# Minibinder variants against a Telluria group host attachment protein

The target is a host attachment protein from the Telluria group.

Target sequence: MEKTWIVVANNSRARIFQLGEPHAALLEIEDLANPLGRADNKQLASDGEGRFGGPAGQSHTAPGQEEPVAHEVRLFARSIGERLELARGANRYQHLCLIAAPKFLGLLRENIHGSTRKLVQAELARNIASFSLQDIEECVAALGLRRALA

Starting binder sequence: DDDDEMNFGVMVFPPEEGTEPEMTAEEFRETLENELRKARRRARRDPELRREIFEEFRDQVEYVLGLFKDYYPEHADVLREMLAEIEEELQ

Here is the predicted structure of the unmutated complex.
């Protein structure tokens, strides 16, 4: 039986599941965190420079203009892509579905290897990485992730 | 009806060179119109979340447009029309 993996991710978290038998529960393979992405998600506590003076108090002049937080989020997407490629090479899955916040989904696509990219059957641009396992299972089941192989 | 809370979103099969879309542009329009009706029902049920609901829908449609515009021109036109409708909801 071919195995399907489902990545559910945002800037701060990536959860990788294997789809069980038809209509069965998801098996959680990995639960990865990006600590800098968590800090952004919990921006409520960093009020001084992060909200009123942070960008103004830091240099914006570096060529390429990638902020340190954006760089860390890009590295996070790359690490996810590397894990997916290693698992693909080990034949741990034959089909892949990506579910992520819209901006992170675009970044993830840019940072997965071409061989991994060929196995992506479906994408959903939703930020559900923080949902309970049960809620993610219901979302996946309702989406009907099967696709006829071409 | 109870699918509105859990089955909200535009799922796509990313286009590849030489592939045809999974459905016609008219079928795709009907799919997006159904998603718009779901968003409107959610916004009526939870008026304080209206802006968030339509901003999320807009972000999803913009993402799909980026995927389709170089492969499926008719579907891209349907997505642009849906974006205009969403922007009216956000006024």
């Amino acid at each position: 039986m071919e195995k399907t993996w489902i990545v559910v991710a945002n800037n701060s978290r990536a959860r990788i599941f294997q789809l069980g038998e038809p209509h069965a529960a998801l098996l959680e393979i990995e639960d990865l965190a990006n600590p800098l992405g968590r800090a952004d998600n919990k921006q409520l506590a960093s009020d001084g420079e992060g909200r009123f003076g942070g960008p103004a108090g830091q240099s914006h002049t570096a060529p390429g203009q990638e902020e340190p937080v954006a760089h860390e989020v890009r590295l996070f997407a790359r690490s996810i892509g590397e894990r997916l490629e290693l698992a693909r090479g080990a034949n741990r899955y034959q089909h892949l579905c990506l579910i992520a916040a819209p901006k992170f989904l675009g970044l993830l696509r840019e940072n997965i290897h071409g061989s991994t990219r060929k196995l992506v059957q479906a994408e959903l641009a939703r930020n559900i990485a923080s949902f309970s396992l049960q809620d993610i299972e219901e979302c996946v089941a309702a989406l009907g992730l099967r696709r006829a192989l071409a | 009806d109870d699918d509105d809370e859990m089955n909200f979103g535009v799922m796509v099969f990313p286009p590849e060179e030489g592939t045809e879309p999974e459905m016609t542009a008219e079928e795709f329009r009907e799919t997006l119109e159904n998603e718009l009706r779901k968003a409107r029902r959610r916004a009526r049920r939870d008026p304080e979340l209206r802006r968030e609901i339509f901003e999320e829908f807009r972000d999803q449609v913009e993402y799909v447009l980026g995927l389709f515009k170089d492969y499926y021109p008719e579907h891209a036109d349907v997505l642009r029309e849906m974006l205009a409708e969403i922007e009216e909801e956000l006024q």

All structures here are predicted, and every binding outcome is computed from them rather than measured.

## 1. Q60N

Changing Q60 to asparagine in helix 3 of the binder gives a poorer predicted binder than the starting design. Q60 rests against target A125, whereas the mutant cannot be placed reliably on the target. Asparagine keeps the amide but is a methylene shorter, so reach may matter here.

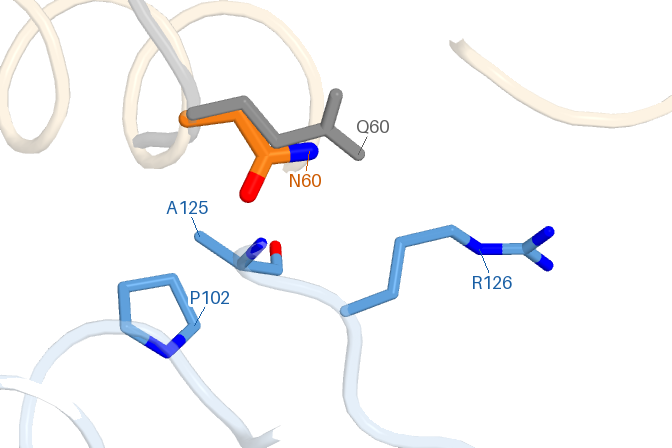
Q60N overlaid on the earlier pose, with the old side chain gray, the new one orange, and target P102, A125 and R126 blue. Each close-up shows one of several predicted models, with close polar atoms joined by dashes; a bond that most other predictions lack is treated as absent in the text.

## 2. P14Y

With P14Y in the binder's loop, predicted binding is weaker. P14 lies against target E123, and the tyrosine mutant has no dependable binding mode. Proline restricts the backbone, so a bulky, less constrained replacement may unsettle the loop.

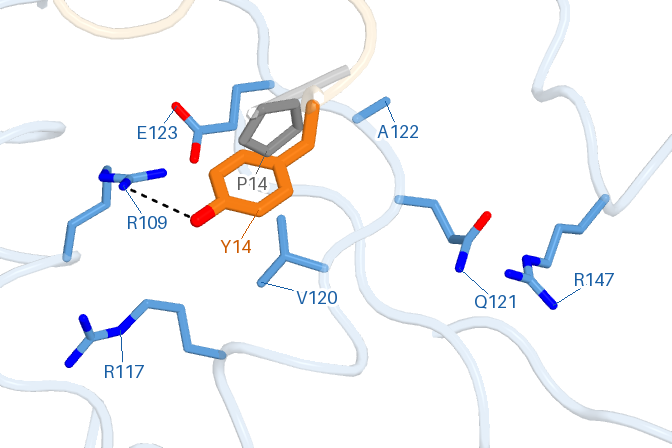
P14Y with nearby target residues, including V120, Q121, A122 and E123.

## 3. D59K

The helix 3 change D59K underperforms in silico, and the starting design remains the current lead. Binder D59 sits against target P102, but with lysine the model finds no convincing complex. Either the longer chain or the reversed charge could be responsible.

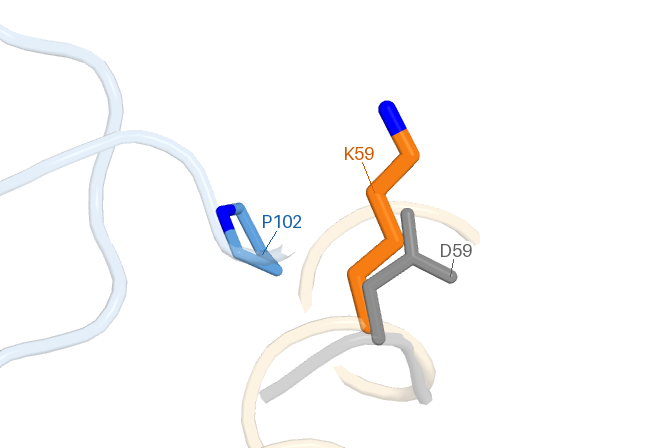
D59K overlaid on the earlier pose, beside target P102.

## 4. F8W

Predicted affinity increases greatly with F8W in the loop, and this mutant becomes the current lead. F8 makes a backbone hydrogen bond to target R126. W8 keeps that bond and also packs against the arginine, plausibly because the broad, electron-rich indole suits a cationic side chain.

Elsewhere, binder M6 gains contact with target C139, while binder M11 and Q60 lose their packing against target L143 and A125, respectively.

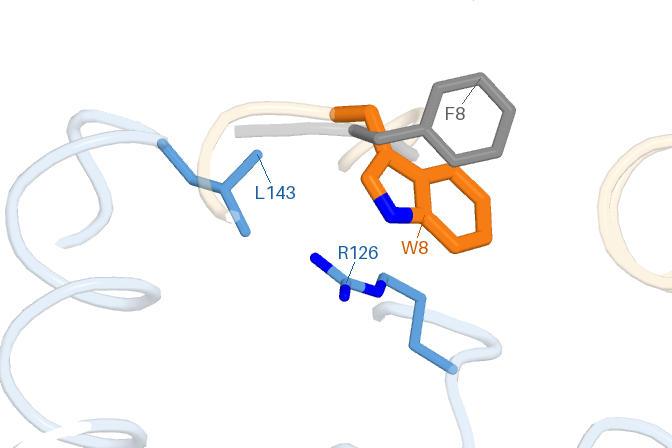
F8W with target R126 and L143.

## 5. W8R

W8R is a much poorer predicted binder than the current lead. R8 retains the backbone hydrogen bond and the packing with target R126, but brings a positive charge close to it, which probably causes repulsion. Binder M6 also comes away from target F131 and C139. New packing of binder Q60 and Y63 against target A125 and G106 does not compensate.

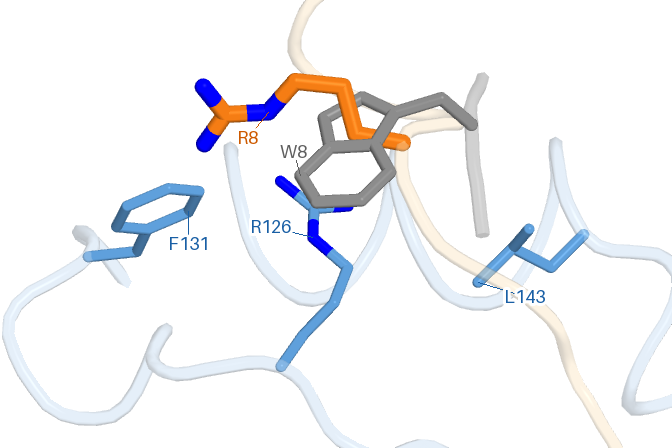
W8R with target R126, F131 and L143.

## 6. D59A

Trimming binder D59 to alanine makes predicted binding far weaker. The aspartate contacts target P102, and without it the binder's placement is uncertain. Since lysine also does worse, the position seems to favor aspartate's shape or charge, though a contact with proline does not explain why.

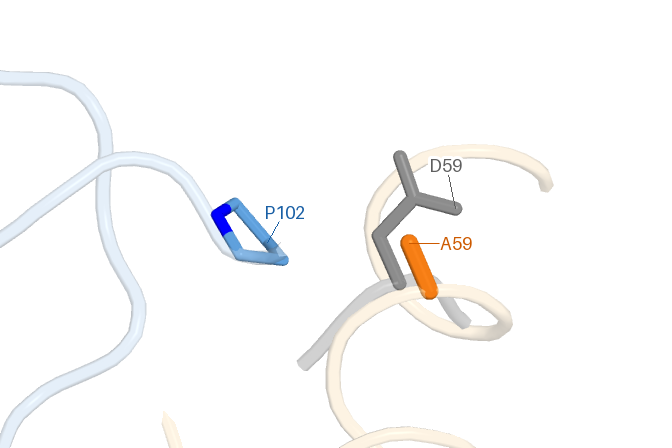
D59A beside target P102.

## 7. Q60Y

By the model, Q60Y is less likely to bind. In the current lead, Q60 hydrogen-bonds to the backbone of target A125, whereas Y60 only packs against that residue. Binder M11 gains contact with target E123, but the added packing appears to be a poor trade for the amide's hydrogen bond.

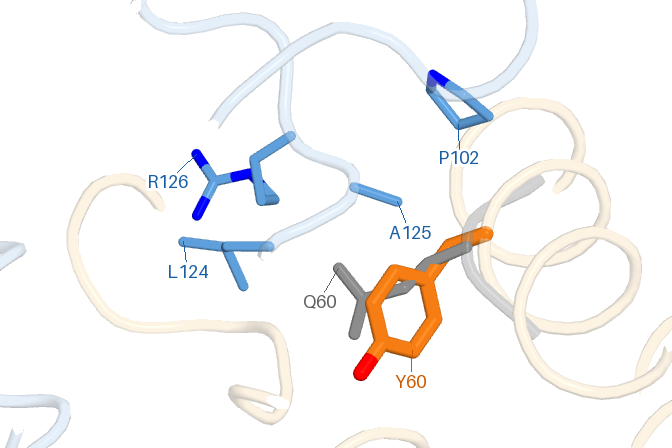
Q60Y with target P102, L124, A125 and R126.

## 8. N7L and Q60V

When N7L in the loop is combined with Q60V in helix 3, predicted affinity decreases sharply. In the current lead, N7 touches target A142 and Q60 bonds to the backbone of target A125. The mutant yields no trustworthy complex. Valine's side chain cannot make that hydrogen bond, but the effects of the two changes cannot be separated.

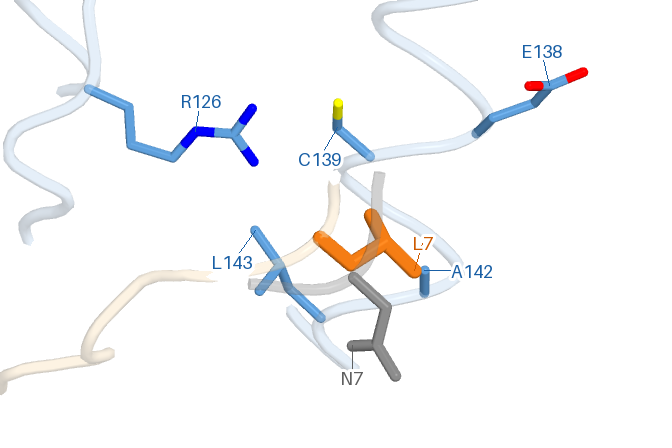
N7L overlaid on the earlier pose, near target E138, C139, A142 and L143.

## 9. M11G

The loop change M11G underperforms badly in silico. M11 nestles against target A122 and L145, a nonpolar surface suited to a flexible, hydrophobic side chain. Glycine removes that side chain and loosens the backbone, either of which could explain why the mutant has no well-defined placement.

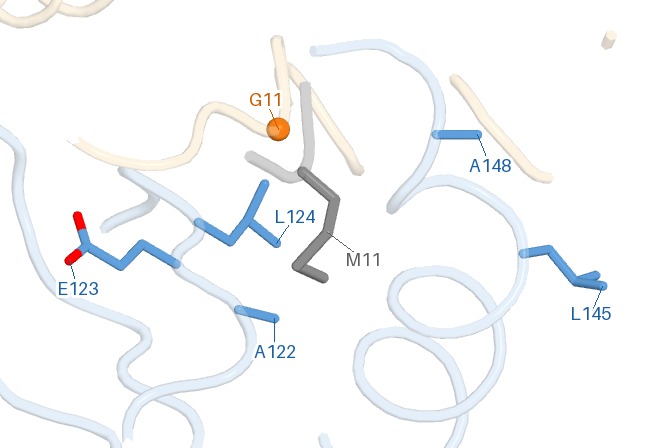
M11G with target A122, E123, L124, L145 and A148.

## 10. F13Y and P14D

Together, the loop changes F13Y and P14D give much weaker predicted binding. Binder F13 lies against target Q121, A122 and A148, and binder P14 against target E123. The mutant's contacts are too uncertain to read. Aspartate may be repelled by E123, though the added tyrosine hydroxyl could also contribute.

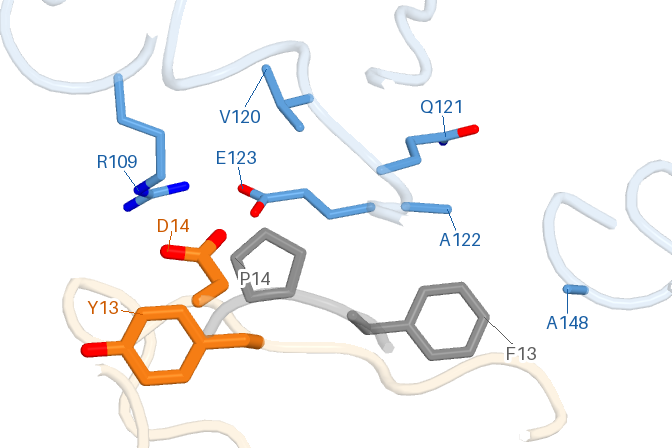
F13Y and P14D overlaid on the earlier pose, near target V120, Q121, A122, E123 and A148.

## 11. F13W

F13W makes the design far less likely to bind, according to the model. No reliable arrangement replaces the phenylalanine's packing against target Q121, A122 and A148. The larger, rigid indole may fit this spot poorly.

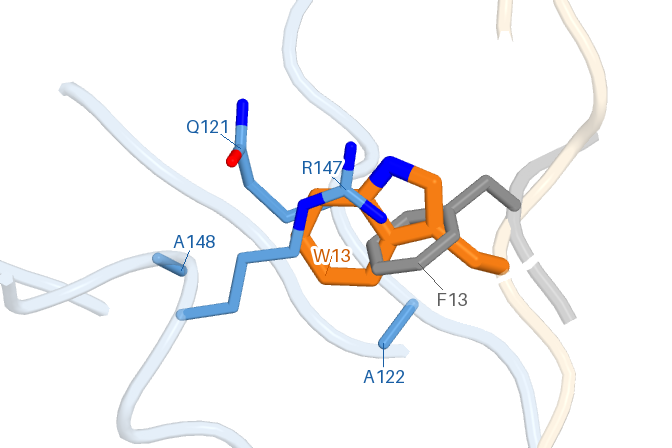
F13W with target Q121, A122, R147 and A148.

## 12. W8L

Replacing binder W8 with leucine greatly decreases predicted affinity. Tryptophan supplies packing and a backbone hydrogen bond at target R126, while the leucine mutant does not settle convincingly on the target. Hydrophobicity alone seems to be no substitute for a broad aromatic face.

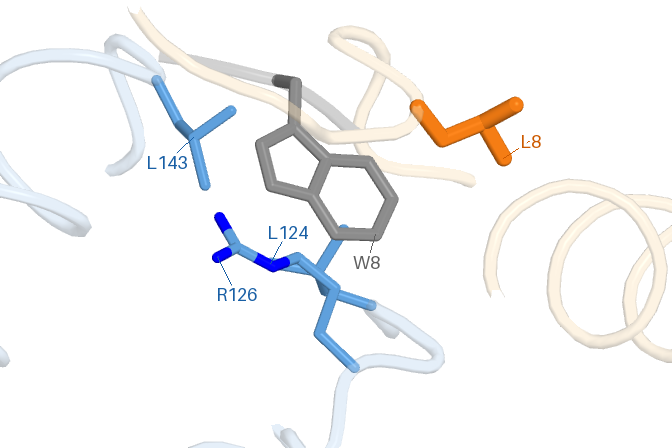
W8L overlaid on the earlier pose, with target L124, R126 and L143.

## 13. F13L

The F13L mutant is a far poorer predicted binder, and its position on the target is unresolved. Leucine is shorter than phenylalanine and may not span the surface formed by target Q121, A122 and A148. Taken with F13W, this suggests that reach and shape matter more here than simply being nonpolar.

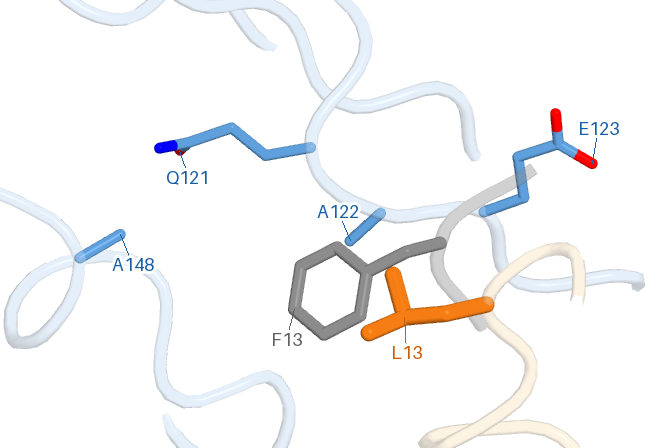
F13L with target Q121, A122, E123 and A148.

## 14. W8I

In silico, W8I underperforms the current lead by a wide margin. I8 only grazes target R126 and lacks tryptophan's backbone hydrogen bond. Binder M6 loses target D135 and C139, and binder N7 loses target A142, suggesting that position 8 steadies its neighbors. Binder M11, F13 and Q60 pick up packing against target L143, R147 and A125, respectively, without offsetting the loss.

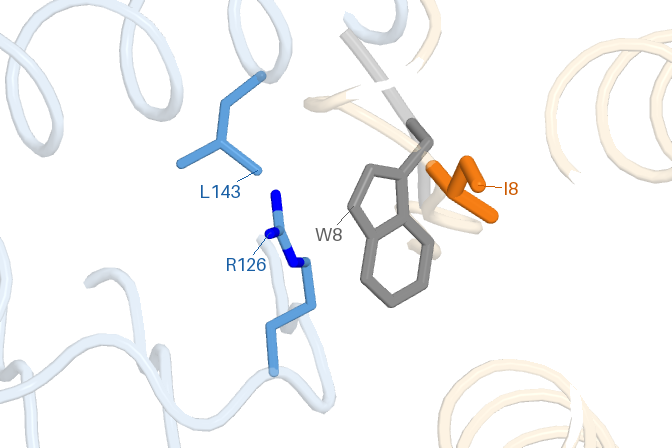
W8I with target R126 and L143.

## 15. E5D and V10L

Predicted binding is stronger with E5D in helix 1 and V10L in the loop, so both join F8W in the current lead. E5 only brushes target R126, whereas D5 makes a backbone hydrogen bond to it, as binder M6 now does too. Binder Q60 regains packing against target A125.

L10, like V10, makes only marginal contact with target E123 and L124. The new bonds lie near position 5, but neither change is tested alone, so neither can take the credit.

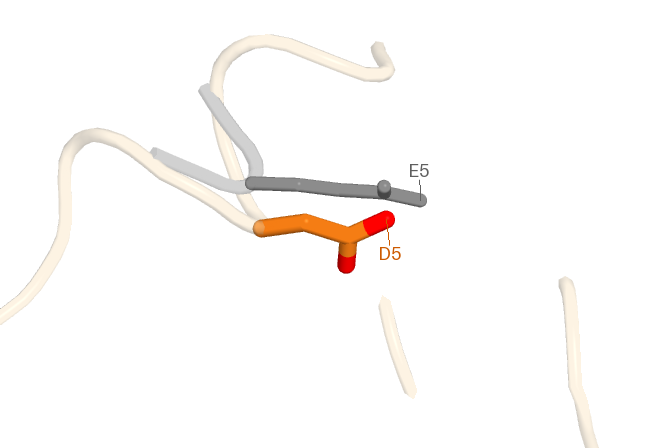
E5D, with no target residue close enough to be drawn.

## 16. F13R

The loop change F13R outperforms the current lead in silico and is carried forward. Where F13 packs against target Q121 and A122, R13 hydrogen-bonds to Q121 and to the backbone of target A148. A long, flexible chain tipped with hydrogen-bond donors probably reaches polar groups that phenylalanine cannot use.

Binder P14 also gains contact with target V120, while binder V12 loses its packing against target E123 but keeps their backbone hydrogen bond.

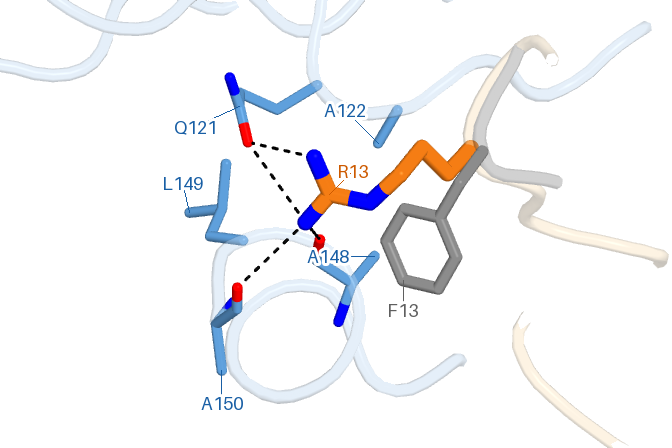
F13R with target Q121, A122, A148, L149 and A150.

## Overall best design

Mutant 16 ranks highest, carrying E5D, F8W, V10L and F13R. It is a far better predicted binder than the starting design, and its interface is modelled with confidence.

Final sequence: DDDDDMNWGLMVRPPEEGTEPEMTAEEFRETLENELRKARRRARRDPELRREIFEEFRDQVEYVLGLFKDYYPEHADVLREMLAEIEEELQ

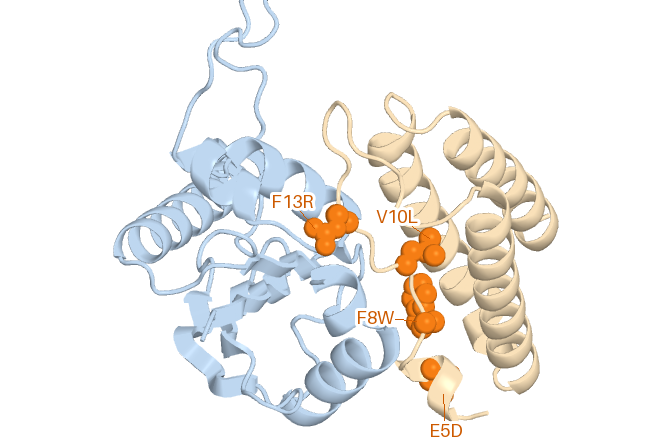
The final complex, with the target pale blue, the binder pale orange, and side chains that differ from the start as orange spheres.

## What this target wants from a binder

The predictions favor a binder loop running along target Q121 to R126, held by backbone hydrogen bonds from binder M6 and W8 to target R126 and from binder V12 to target E123. Binder position 8 does best with tryptophan against R126, and position 13 with arginine donating hydrogen bonds to target Q121 and A148. Methionine at 11 covers the nonpolar target residues A122, L124, L143 and L145, while proline at 14 meets target V120 and E123. Binder M6 adds packing against target F131 and D135, and binder N7 against target A142. Binder D5 and L10 are supported only as a pair.

On helix 3, the predictions favor aspartate at 59 against target P102 and glutamine at 60 reaching the backbone of target A125. Binder Y63 packs against target P102, L105 and A125 and hydrogen-bonds to target E123, and binder L67 rests on target R109, though neither position is varied.

By the model, the choices to avoid in the binder are a positive or branched aliphatic side chain at 8, glycine at 11, tryptophan or leucine at 13, tyrosine at 14, lysine or alanine at 59, and asparagine or tyrosine at 60. The pairs N7L with Q60V and F13Y with P14D are also strongly disfavored.